# Fitting a minibinder to Immunity protein 26

The binder covers a surface of Immunity protein 26, from Paenibacillaceae, made mostly of loops, where aromatic and aliphatic side chains lie among charged ones. The structures and binding outcomes here are predictions, with no experimental measurements behind them.

Target sequence: MGISKKNRRKIIRQGKVFYWYVNPDYDDAGKIKVHILSEDKKFIVAYEIGQVSRMGKSPYLVVIGQEFNGYSLQRTGYIRAWTPAWDDFPATPLLVGKIIDWCYSEKQEIVLVDWKGELISGV

Starting binder, 87 residues: DDDDDDFIFFLIILRYRLNKLFEKVAKKYDKIKKKGKKLSPEATKFYSKLEKLFKGNLNDPGQIKKALKLLKSSEFSALLEELIRLQ

The binder's first helix supplies most of the starting interface. Its F9, I12, I13 and Y16 lie against a patch that includes target M1, I44, I64 and Y78. Further along, binder K20, E23, K24, K27 and D30 pair with opposite charges on the target. Each candidate alters the template, meaning the best design so far, and substitutions always refer to the binder.

## Candidate 1: I13F/R15L

Does I13F/R15L strengthen or weaken the modelled complex?

Prediction: It weakens it. In the template's first helix, I13 touches target M1, and R15 hydrogen-bonds to the backbone of target T76. Leucine's side chain cannot make that bond, and phenylalanine may crowd M1, but the candidate has no reliable placement to confirm either. The starting design remains the template.

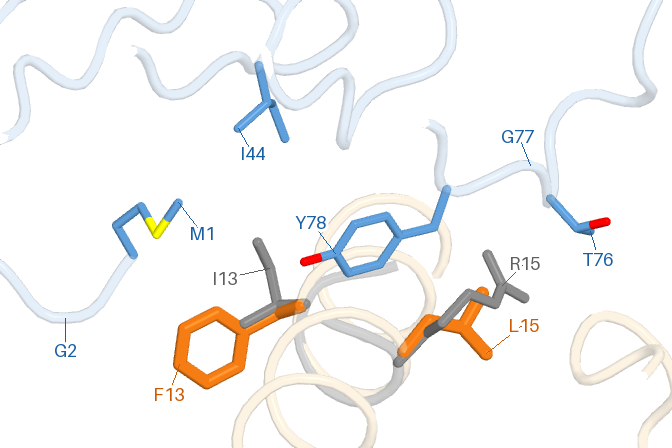
I13F/R15L laid onto the template's pose near target M1 and T76, with old side chains gray, new ones orange and target residues blue. In every panel, a dashed line is a polar contact in that particular model; the discussion ignores those that don't recur across predictions.

## Candidate 2: I8Q/K55N/N59G

Does I8Q/K55N/N59G disrupt the computed association?

Prediction: No, it promotes it. Q8 in the first helix brushes target Q66 and now R75, while N55 in the second gains light contact with target D114 and I120. Loop residue 59 loses its backbone hydrogen bond to target T76, and binder R15 and N57 each lose a bond too. Glycine may let the loop relax, though the contacts do not clearly explain the gain. This becomes the template.

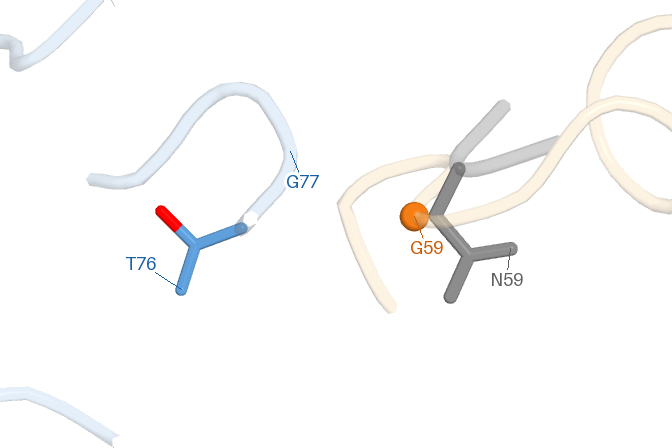
N59G beside target T76 and G77.

## Candidate 3: A26I/K27V/L58S

Claim: A26I/K27V/L58S and the template are expected to bind about equally. True or false?

Prediction: False; the candidate binds far worse, and its position is uncertain. Binder A26 and K27 rest against target W115 in the template, while loop residue L58 has no steady partner. Valine cannot keep K27's salt bridge to target D28, and isoleucine may be too bulky beside W115. The template stays.

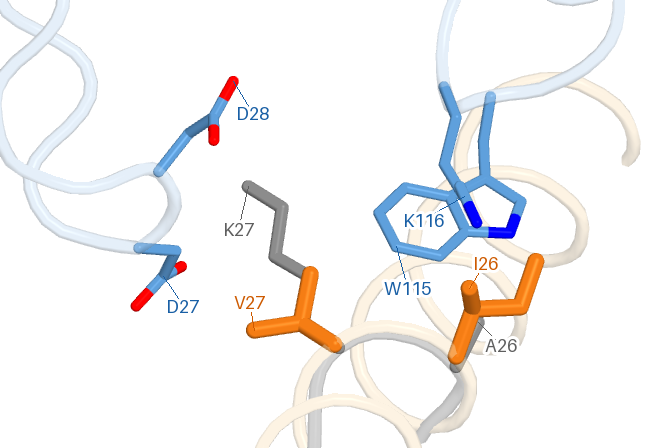
A26I/K27V laid onto the template's pose near target D28 and W115.

## Candidate 4: N19S/F22V/E23W

Should N19S/F22V/E23W be avoided?

Prediction: Yes, binding drops sharply, and no dependable pose emerges. Midway along the template's first helix, N19 meets target Y78, F22 grazes target W115, and E23 touches W115 while pairing with target R80. Tryptophan removes that charge pairing, and the smaller serine and valine may leave gaps. None is kept.

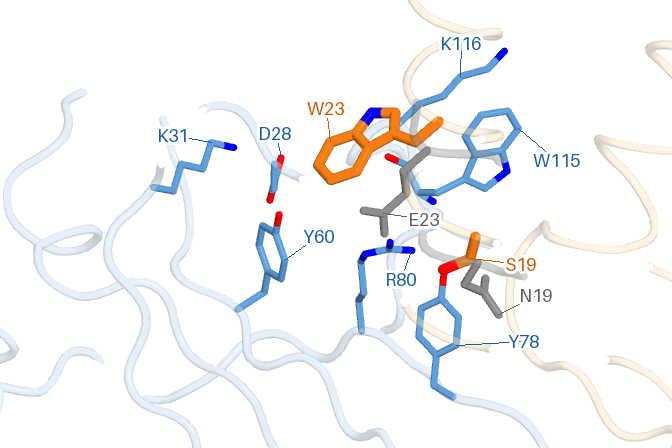
N19S/E23W near target Y78, R80 and W115.

## Candidate 5: A26V/D30Q/Y47A

True or false: A26V/D30Q/Y47A boosts predicted affinity.

Prediction: False; affinity goes down. V26 and Q30 still contact target W115, but neutral glutamine loses the salt bridge to target K116, and the second helix loses Y47's faint touch on W115. The binder shifts, pairing its D6 with target K41 while drawing I12 off target G65 and Q66. The template is unchanged.

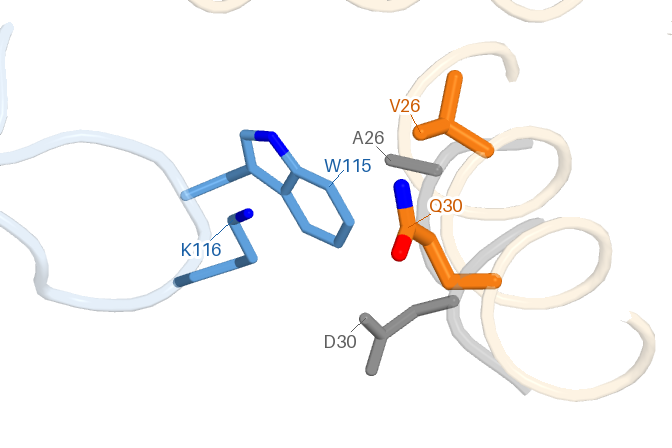
A26V/D30Q beside target W115 and K116.

## Candidate 6: I12Y/N19W/D30W

Does I12Y/N19W/D30W weaken or strengthen the modelled association?

Prediction: It weakens it greatly. Large rings replace I12 against target I64, G65 and Q66, N19 against target Y78, and D30 against target W115 and K116. Crowding and the lost charge are plausible causes, though the binder cannot be placed reliably. The template stands.

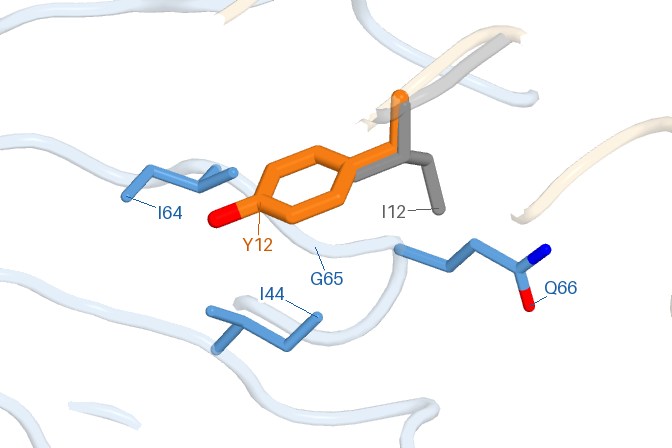
I12Y laid onto the template's pose near target I64, G65 and Q66.

## Candidate 7: Q8Y/Y16L/K27Y

Does Q8Y/Y16L/K27Y strengthen or weaken the computed complex?

Prediction: It weakens it severely, leaving the pose unresolved. Template Q8 is peripheral, but Y16 lies against target I64 and Y78, and K27 pairs with target D28. Losing both the ring and the charge may matter, although the effects cannot be separated. Nothing carries forward.

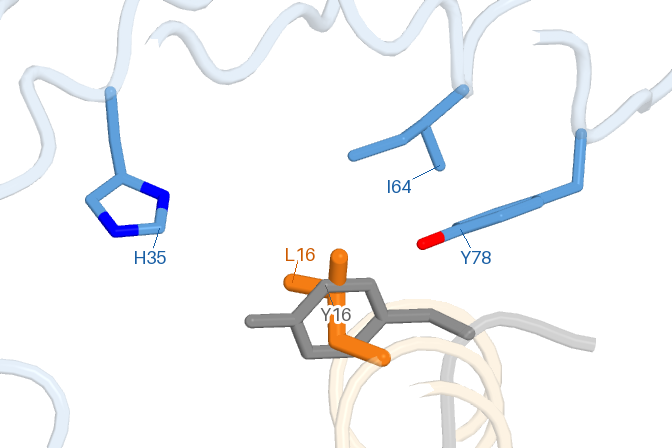
Y16L near target H35, I64 and Y78.

## Candidate 8: K20M/D30N

Does K20M/D30N disrupt the modelled association?

Prediction: Yes, severely, and no trustworthy pose remains. Template K20 pairs with target D25, despite the like charge of target K33 nearby, and D30 pairs with target K116. Both replacements are neutral and roughly preserve size, suggesting that at least one charge matters. The template is retained.

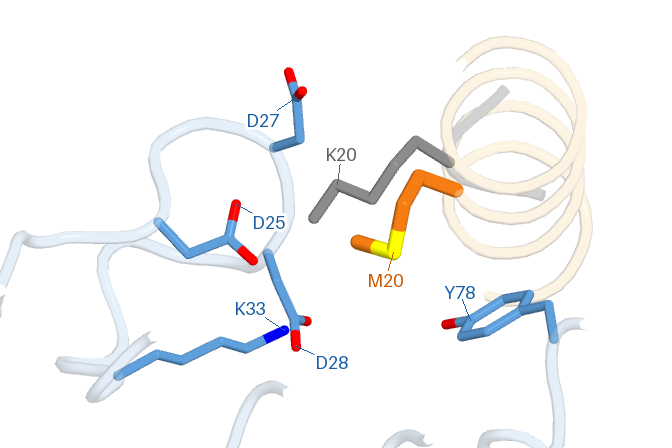
K20M near target D25, D27 and K33.

## Candidate 9: F9L/K24R

Claim: F9L/K24R and the template are expected to bind about equally. True or false?

Prediction: True, about equally. Early in the first helix, the smaller L9 keeps contact with target K41 but loses I44, and binder I12 leaves target G65. R24 preserves the salt bridge to target D27. Both substitutions conserve chemical character, which may explain the tolerance. Neither is adopted.

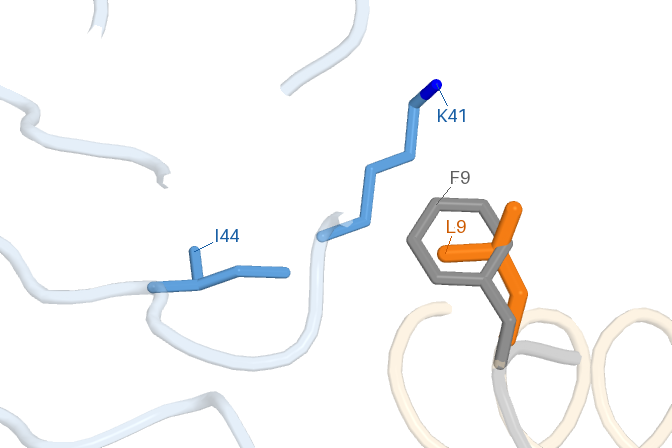
F9L beside target K41 and I44.

## Candidate 10: I12R/K20M/E23Y

Should I12R/K20M/E23Y be avoided?

Prediction: Yes, binding falls steeply. Arginine brings charge to where I12 lies against nonpolar target I64, while M20 and Y23 cannot form the template's salt bridges to target D25 and R80. Any of these could contribute, and there is no firm pose to inspect. The template stays.

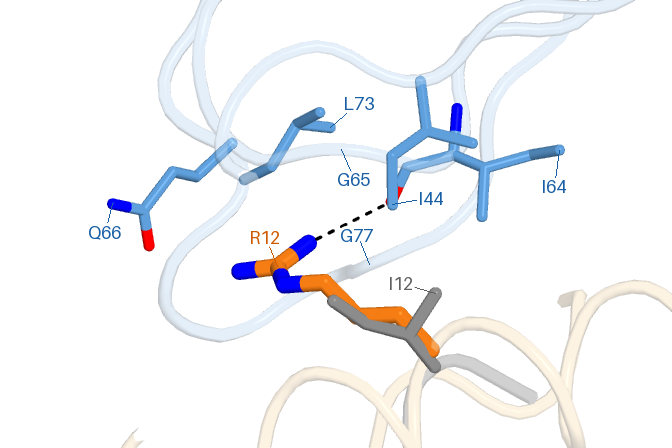
I12R near target I44, I64 and Q66.

## Candidate 11: Y16K/N57G

True or false: Y16K/N57G raises computed affinity.

Prediction: True, affinity rises greatly. K16 keeps tyrosine's contacts with target I64 and Y78 and adds M1, plausibly through its long hydrocarbon stem. In the loop, G57 gives up packing against target G77 but retains the backbone-to-backbone hydrogen bond with Y78, which needs no side chain. Binder K24 loses its salt bridge to target D27, so contacts alone hardly explain so large a gain. Both substitutions enter the template.

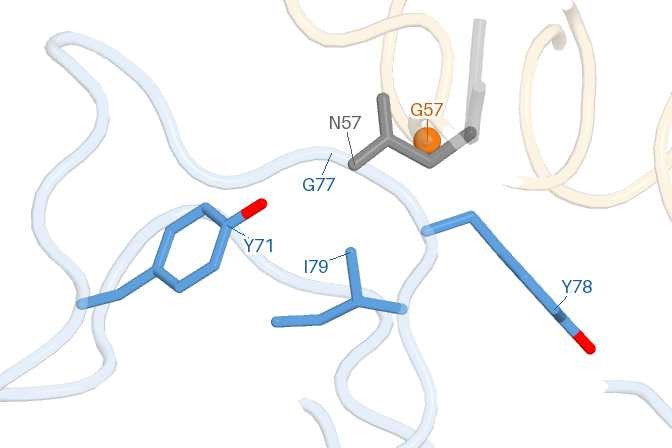
N57G beside target G77, Y78 and I79.

## Candidate 12: D5V/K16M/F54W

Does D5V/K16M/F54W weaken or strengthen the predicted association?

Prediction: It weakens it greatly, with no credible placement. In the template, D5 skims target K42, K16 meets target M1, I64 and Y78, and second-helix F54 just reaches Y78. Lost charges or tryptophan's extra bulk could be responsible. All three substitutions are dropped.

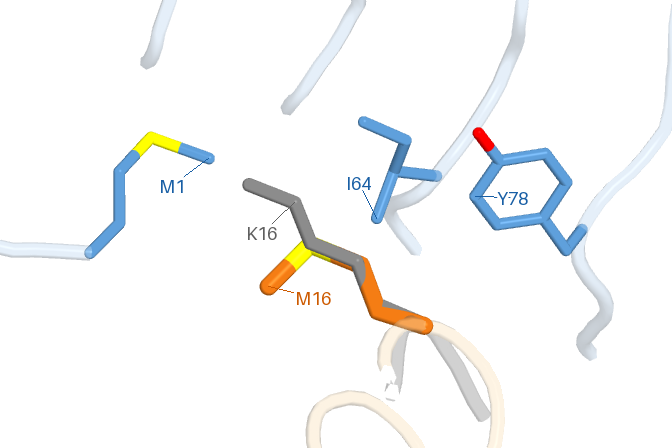
K16M near target M1, I64 and Y78.

## Candidate 13: N19R/K20R

Does N19R/K20R strengthen or weaken the modelled complex?

Prediction: It weakens it sharply, and the pose becomes uncertain. R20 retains the charge that pairs K20 with target D25, whereas R19 puts a long, positive side chain where a compact amide meets target Y78. Adjacent arginines may be too large here. The template holds.

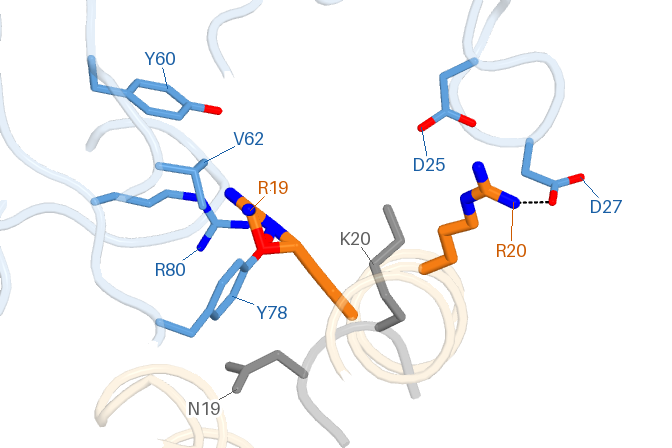
N19R/K20R near target D25, Y78 and R80.

## Candidate 14: N19V/D30L

Does N19V/D30L disrupt the computed association?

Prediction: Yes, severely. V19 still meets target Y78, L30 lies against target W115 and K116, and binder F9 gains target I44. However, the salt bridge to K116 disappears, suggesting that nonpolar contact cannot replace the polar chemistry at one or both positions. Neither substitution is kept.

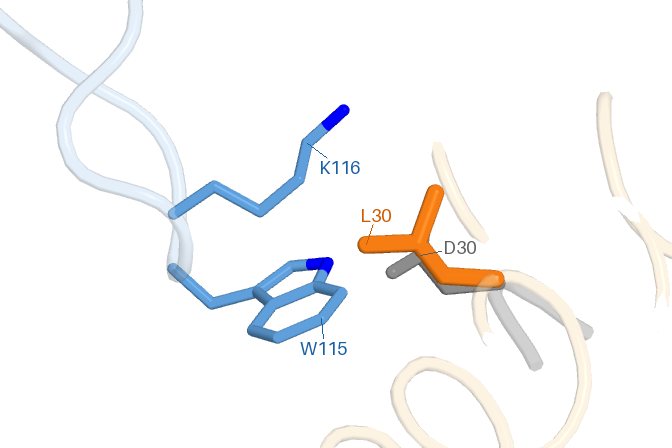
D30L beside target W115 and K116.

## Candidate 15: E23L/L58M

Claim: E23L/L58M and the template are expected to bind about equally. True or false?

Prediction: False; the candidate binds better. In this template E23 touches target W115 but no longer pairs with target R80, so leucine may suit the ring without sacrificing a salt bridge. Loop residue 58 only grazes target G77, before and after. Binder K20 also gains a salt bridge to target D27 and escapes the like charge of target K33. This becomes the template.

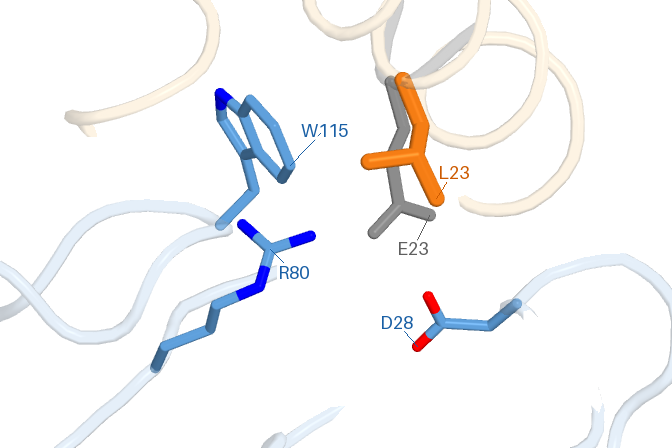
E23L near target D28, R80 and W115.

## Candidate 16: K16M/K27Y

Should K16M/K27Y be avoided?

Prediction: Not necessarily; it is about neutral. M16 keeps contact with target Y78 and adds I64. Y27 trades the salt bridge to target D28 for a hydrogen bond and lies against D28, A29 and W115, which may compensate. The setbacks in candidates 7 and 12 may therefore reflect their other substitutions or different templates. The template is unchanged.

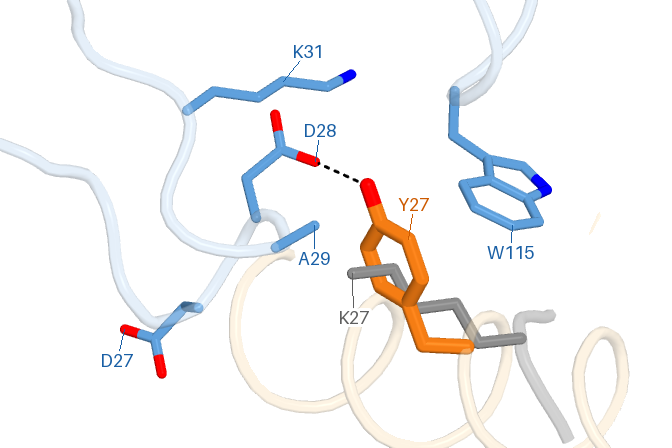
K27Y beside target D28, A29 and W115.

## What this target wants from a binder

The best design is candidate 15, predicted to bind far better than the start. It carries I8Q/Y16K/E23L/K55N/N57G/L58M/N59G.

Final sequence: DDDDDDFQFFLIILRKRLNKLFLKVAKKYDKIKKKGKKLSPEATKFYSKLEKLFNGGMGDPGQIKKALKLLKSSEFSALLEELIRLQ

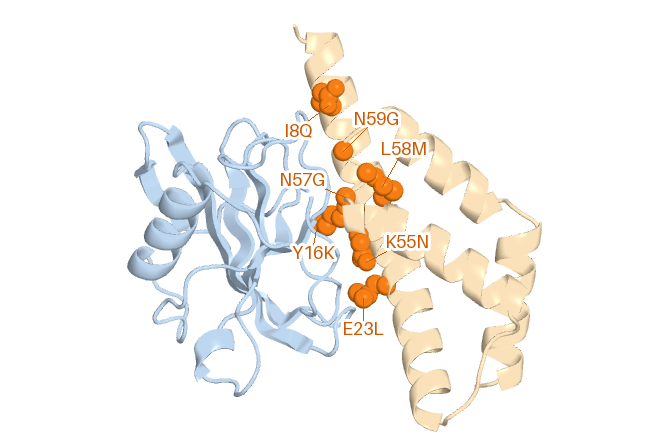
The final complex, with the target pale blue, the binder pale orange and side chains that differ from the start as orange spheres.

The predictions favor a first helix with nonpolar F9, I12 and I13 over the target's M1, K41 and I64 region, and modestly sized L23 and A26 against target W115. Target Y78 is best served by compact N19, a long lysine or methionine at binder position 16, and a backbone hydrogen bond from a loop with glycines at 57 and 59.

They also favor complementary charges: binder K20 near target D25 or D27, D30 near target K116, and K27 near target D28, although tyrosine can serve at 27.

Every candidate that replaces I12, N19, K20 or D30, enlarges A26, or puts an aromatic ring at 23 is predicted to bind worse, so these are the changes to avoid. Because substitutions always come in groups, each single-position preference remains an inference.